The target was DNA-damage-inducible protein I from Enterobacterales: MLYVEVTIDKKKELPKGALSALAVEFNKRLQSKFPDIEATIRMAGIDKLSVRNGTADDKDVIEQILQETWESADDWFF

The starting design was a 91-residue minibinder: SVRREKAEKVWNKLEKELGLVSKDPLVALGSYRLAFKFQNPSDKEIKRLLRKFKKKLKNMDELGDDDIDELVEIFKELYEKIEKKRKEKAQ

In silico complex, binder last:
Amino acid sequence: MLYVEVTIDKKKELPKGALSALAVEFNKRLQSKFPDIEATIRMAGIDKLSVRNGTADDKDVIEQILQETWESADDWFF
Amino acid sequence: SVRREKAEKVWNKLEKELGLVSKDPLVALGSYRLAFKFQNPSDKEIKRLLRKFKKKLKNMDELGDDDIDELVEIFKELYEKIEKKRKEKAQ
């Protein structure tokens, strides 16, 4: 099972609704490519993407999916 | 990755000019894109800048040096407009 954690710096002050919507959309897109994957997103002291139990290639794909997710925010966050 | 290399170039310039520090430039830029969209959706000039920002982020792996400089300038203008408005309201 792949484990993904995204932390976003608290100074950006993202509302809970935005964080929740991002988590739903990100997990949906991840699970279309990785059937055995779980991602969490939370506010913390730093911006970070962590991947456990994956290869470096897996991390690159996961990074790309994350970037595509917030680049398309107009499609899933109104 | 190419996206990460481009993001690092952008963020190195932003750190130098604005003092913004991050260990993950891709997450930093993406989450700022989301933060900017949420905070000021009604301002016409901010909407114009956000559209340009979004296009550059979407094509991050294809950006040349001129595009990177333009992305840095777009970010700086967005940051100043949004942070300035937030701080003025807090006073």

The site combined a hydrophobic patch, around the target's I8, L14, W70 and F77, with charged residues such as K12, D47, E63, E71 and D74. The binder laid its second helix across this surface, while its first and third helices and a loop reached the edges. Every structure and outcome here reflects how a prediction model saw the interface, and none was measured in a laboratory.

The first trial changed the binder's V to F at position 27 and G to H at position 30. The modelled interface deteriorated sharply, leaving no reliable binding arrangement. V27 had rested against the target's D47 and W70, while G30 only grazed Q67 and W70. Two new rings probably needed more room than this part of the site offered.

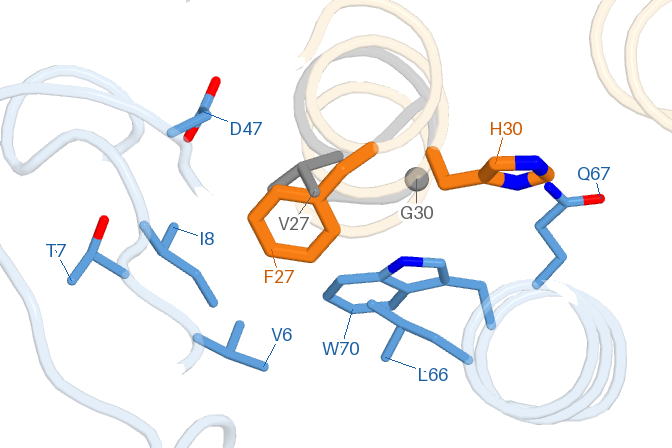
V to F at position 27 and G to H at position 30 near the target's D47, Q67 and W70, with old side chains gray, new ones orange and target residues blue. Here and below, any dashes link polar atoms that lie close in one sampled model; only those that persist from model to model count as bonds in the text.

The second trial, R to G at position 33 and L to R at position 34, was predicted to destabilize the complex severely. R33 had formed a salt bridge with the target's D74 and hydrogen bonds to the backbone of W70 and E71, and L34 had touched L14. No convincing placement remained. Glycine favors helices poorly, and arginine brought charge to a hydrophobic spot, so either could have been responsible.

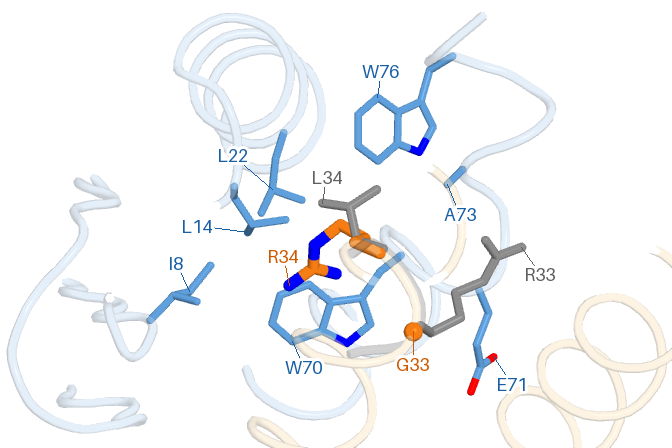
R to G at position 33 and L to R at position 34, overlaid on the earlier design's pose, near the target's L14, W70 and E71.

Next came D to H at position 24 and K to Y at position 58, and the modelled interface deteriorated. The binder's D24 had hydrogen-bonded to the backbone of the target's L49, despite sitting near the like-charged E63. Histidine instead leaned on L49 and hydrogen-bonded to E63, while position 58 still only brushed E71. Losing the backbone bond, along with the contact between the binder's L26 and the target's Q67, may have outweighed the relief from repulsion.

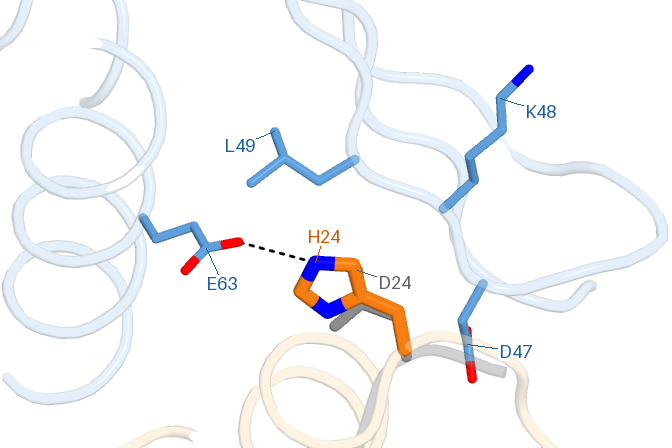
D to H at position 24, beside the target's K48, L49 and E63.

With A to S at position 28 and K to L at position 37, the modelled interface improved. Alanine had scarcely reached the target, whereas serine's hydroxyl hydrogen-bonded to D47. Leucine gave up lysine's salt bridge with the target's D74 but packed against A73, D74 and F78, and the binder's F38 now reached F78 too. Either the polar bond or the wider packing could have helped. Both mutations were carried forward in what became the current lead.

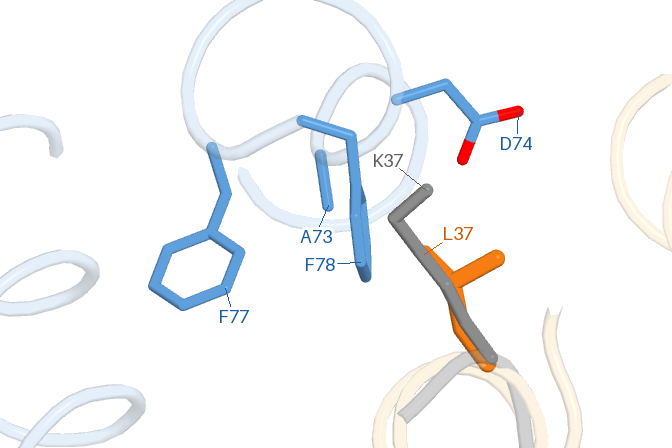
K to L at position 37, with the target's A73, D74, F77 and F78.

Changing S to Y at position 31 and Y to F at position 32 was predicted to be strongly destabilizing, and the binder found no dependable position. S31 had nestled among the target's I8, K12 and W70 and hydrogen-bonded to K12, which Y32 also touched. Crowding at position 31 seemed the likelier problem, since position 32 lost only a hydroxyl.

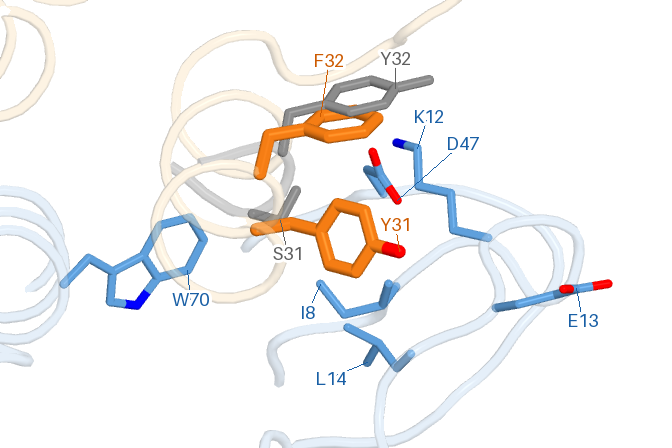
S to Y at position 31 and Y to F at position 32, near the target's I8, K12 and W70.

The modelled interface also deteriorated greatly with R to Q at position 4 and L to K at position 26. In the current lead, R4 formed salt bridges with the target's D60 and E63, and L26 lay against E63 and Q67. The variant had no credible pose to inspect, but it had given up both a well-matched charge and a branched packing surface.

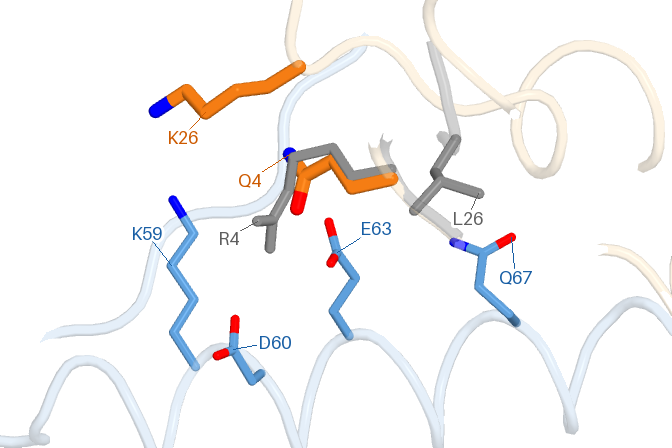
R to Q at position 4 and L to K at position 26, superimposed on the earlier design's pose, near the target's D60, E63 and Q67.

The following trial paired D to P at position 24 with R to Y at position 33, and was predicted to destabilize the complex. Proline touched the target's D47 and K48 but could not make aspartate's hydrogen bond to the L49 backbone. Tyrosine traded the D74 salt bridge for contact with the target's W70. The binder's S31, L34 and L37 each lost some packing, suggesting that its second helix sat less snugly.

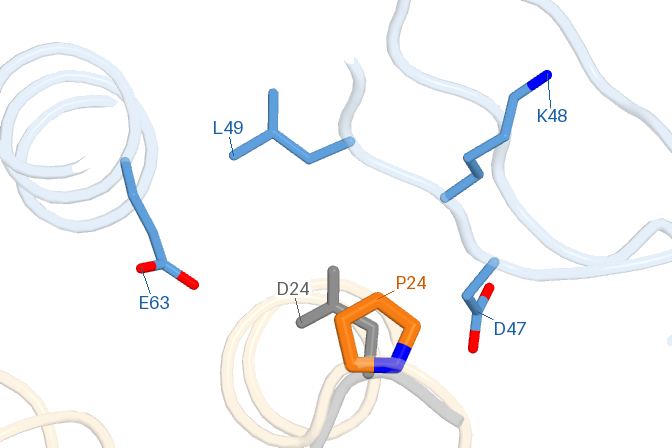
D to P at position 24, alongside the target's D47, K48 and L49.

R to K at position 4 with L to W at position 37 likewise made the modelled interface deteriorate. Lysine kept the salt bridges to the target's D60 and E63. Tryptophan hydrogen-bonded to the target's D74 and touched F77, but lost leucine's contacts with A73 and F78. The binder's F38 also left F78, and its R86 lost a salt bridge to E13. The large ring may have unsettled this end of the interface.

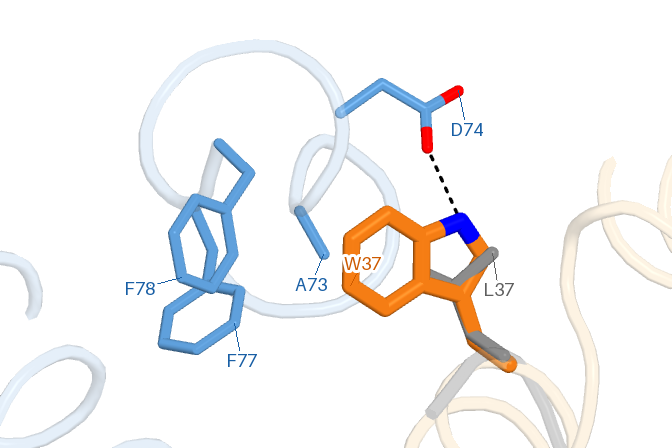
L to W at position 37, among the target's A73, D74, F77 and F78.

A trial of R to L at position 33 and M to I at position 60 was predicted to stabilize the complex. Leucine replaced the salt bridge to the target's D74 with packing against E71, whose side chain has a nonpolar stretch. The binder's position 60 had no lasting target contact before or after, and its L37 slipped away from A73 and D74. The contacts did not readily explain the gain, though they showed that this salt bridge was dispensable. Both mutations entered the current lead.

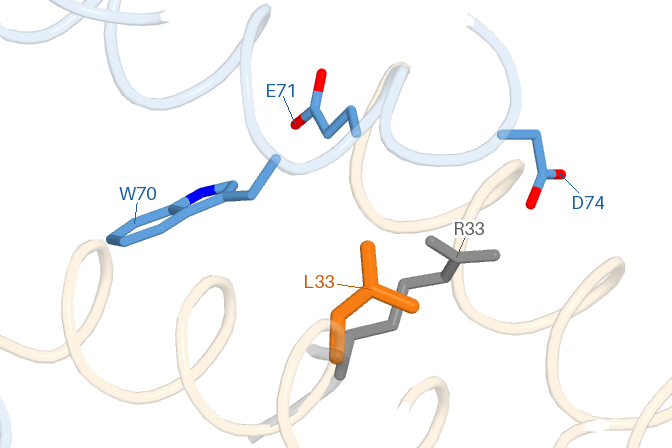
R to L at position 33, near the target's W70, E71 and D74.

When R to K at position 4 was combined with Y to F at position 32, the modelled interface deteriorated. Phenylalanine lay against the target's K12 just as tyrosine had. Lysine kept the salt bridge to the target's E63 but this time missed D60. Arginine's broader charged group may span the two acids more reliably, although the missing tyrosine hydroxyl could also have mattered.

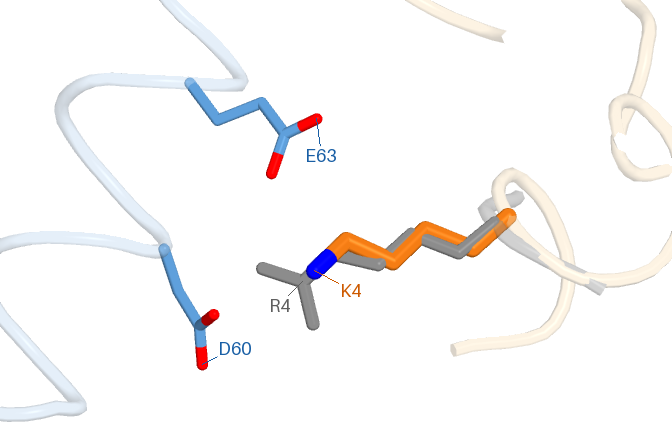
R to K at position 4, facing the target's D60 and E63.

A large predicted destabilization followed L to R at position 26 and S to K at position 28, with no trustworthy pose. The mutations removed leucine's packing on the target's E63 and Q67 and replaced the serine bonded to D47. Positive charges might seem suited to those acids, but long side chains probably fitted poorly where compact ones had sat.

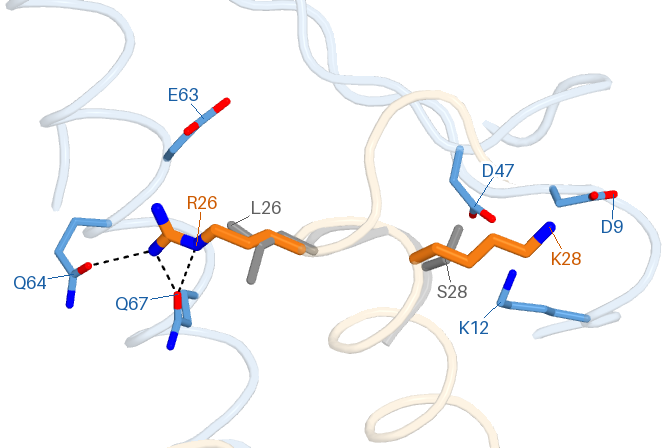
L to R at position 26 and S to K at position 28, around the target's K12, D47, E63 and Q67.

R to E at position 3 and V to D at position 27 made the modelled interface deteriorate drastically, again without a well-defined arrangement. R3 had paired with the target's E71, and V27 had sat against D47, L49 and W70. Both mutations put negative charge near target acids, and aspartate would also have been costly to shield from water beside W70.

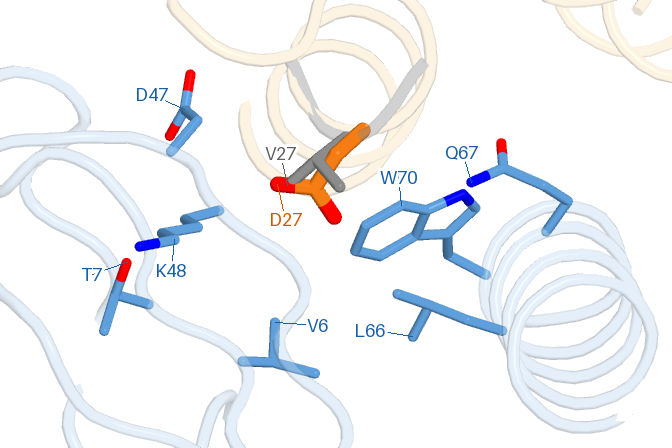
V to D at position 27, laid onto the earlier design's pose, near the target's D47, L66 and W70.

The next pair, L to N at position 37 and F to W at position 38, was predicted to destabilize the complex. Asparagine lost leucine's contact with the target's F78 and merely skimmed D74. Tryptophan kept phenylalanine's contacts with the target's P15, A18 and F77, but not L14 or F78. The larger ring thus covered less of the patch, suggesting that shape mattered more than size.

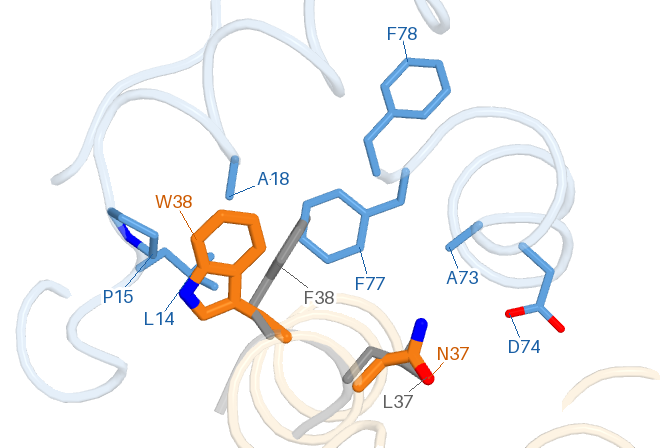
L to N at position 37 and F to W at position 38, with the target's L14, P15, F77 and F78.

After L to Y at position 33 and L to F at position 34, the modelled interface improved. Tyrosine kept the contact with the target's E71 and added W70. At position 34, leucine had touched the target's L14 and W76, while phenylalanine also reached A18, L22, W70 and A73, apparently filling a hydrophobic pocket. Tyrosine at 33 had earlier appeared in a poorer variant, so its own contribution remained uncertain. Both mutations became part of the current lead.

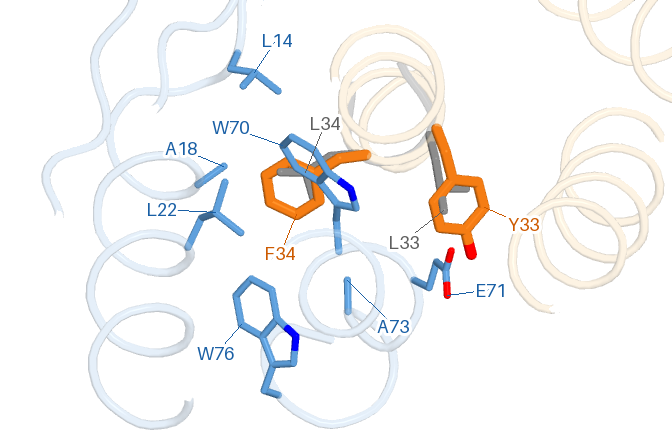
L to Y at position 33 and L to F at position 34, among the target's L14, A18, L22, W70, E71 and W76.

R to E at position 4 together with F to I at position 34 was predicted to be destabilizing. Glutamate made no sustained contact where arginine had bridged to the target's D60 and E63, as expected for like charges. Isoleucine retained only the target's L14 and W70, and the binder's F38 lost L14. Both charge reversal and an underfilled pocket were plausible causes.

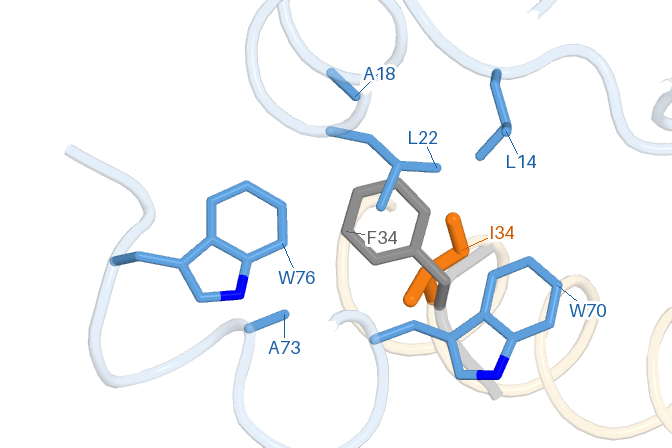
F to I at position 34, with the target's L14, A18, L22, W70, A73 and W76.

With S to W at position 31 and K to Y at position 58, the modelled interface deteriorated steeply. Tryptophan exchanged serine's hydrogen bond to the target's K12 for one to the T7 backbone, and reached inward to V6, L19, L22 and I41. Tyrosine added the target's E68 to the existing E71 contact. However, the binder's L26 lost E63 and Q67, and its L37 lost F78. The bulky tryptophan may have gained its contacts by disturbing the surrounding fit.

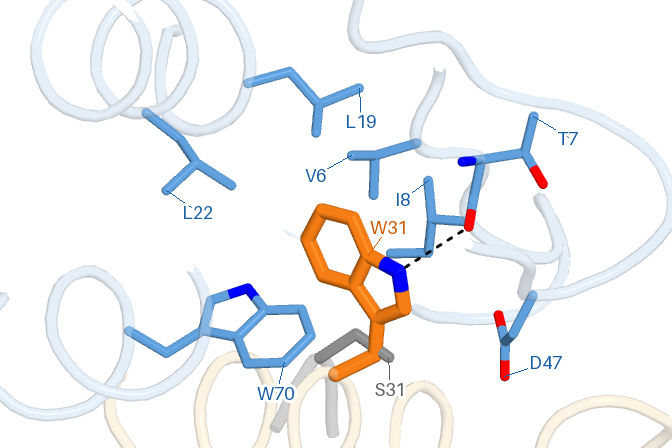
S to W at position 31, near the target's V6, T7, I8, L19, L22 and W70.

A to S at position 35 and R to Q at position 86 left the modelled interface essentially unchanged. Serine touched the target's K12 as alanine had, glutamine largely withdrew from E13, and the binder's R3 regained a salt bridge to E71. Both positions appeared tolerant, and the current lead was kept.

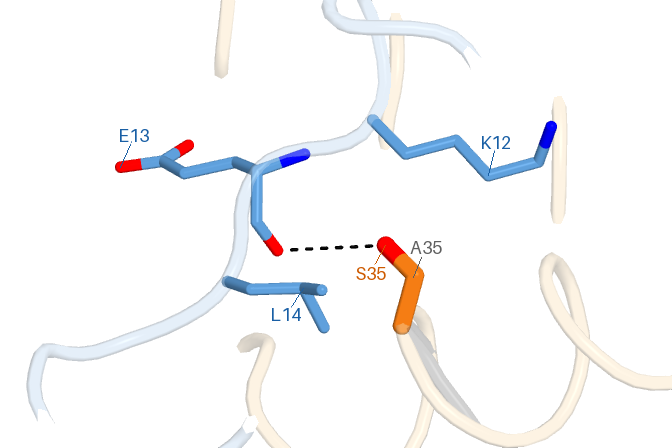
A to S at position 35, beside the target's K12, E13 and L14.

R to L at position 3 with Y to W at position 32 made little predicted difference to stability. Leucine lost arginine's hydrogen bond to the target's Q64 but still lay against it, and tryptophan stayed on K12. The binder's V27 lost its packing with W70, and its S31 with K12, at no evident net cost. Neither mutation was carried forward.

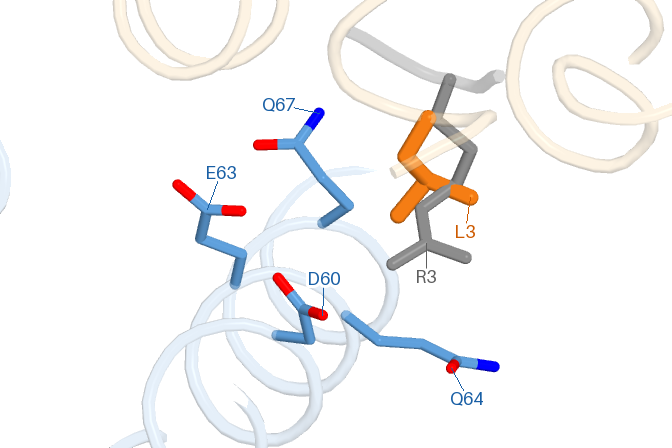
R to L at position 3, near the target's E63, Q64 and Q67.

The best design overall carried S28, Y33, F34, L37 and I60 in place of the original residues. Its modelled interface was greatly improved over the start and was predicted with confidence: SVRREKAEKVWNKLEKELGLVSKDPLVSLGSYYFAFLFQNPSDKEIKRLLRKFKKKLKNIDELGDDDIDELVEIFKELYEKIEKKRKEKAQ

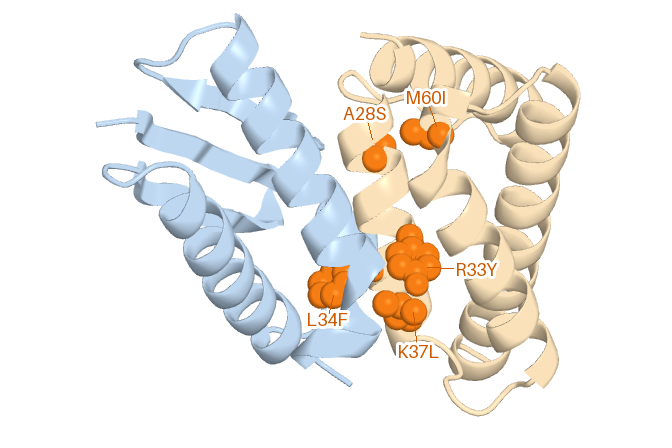
The whole final complex, with the target pale blue, the binder pale orange and side chains that differ from the start as orange spheres.

Since the mutations came in pairs, the lessons for individual positions remain inferences. The predictions favor a second helix that fits the target's hydrophobic patch closely. The binder's F34 filled the pocket around L14, L22, W70 and W76, its F38 and L37 covered the region around F77 and F78, and its Y33 lay against W70 and E71. Near the target's D47, K12 and W70, they favor compact binder residues: V27, G30, and the hydrogen-bonding S28 and S31.

At the edge, they favor the binder's R4 opposite the target's D60 and E63, its L26 against E63 and Q67, and its D24 bonded to the L49 backbone. Binder positions 3, 32, 35 and 86 allowed some variation. What the predictions suggest avoiding is a large ring at 27, 30 or 31, tryptophan at 37 or 38, charge at 26, 27, 28 or 34, and acidic side chains on the first helix facing the target's acids.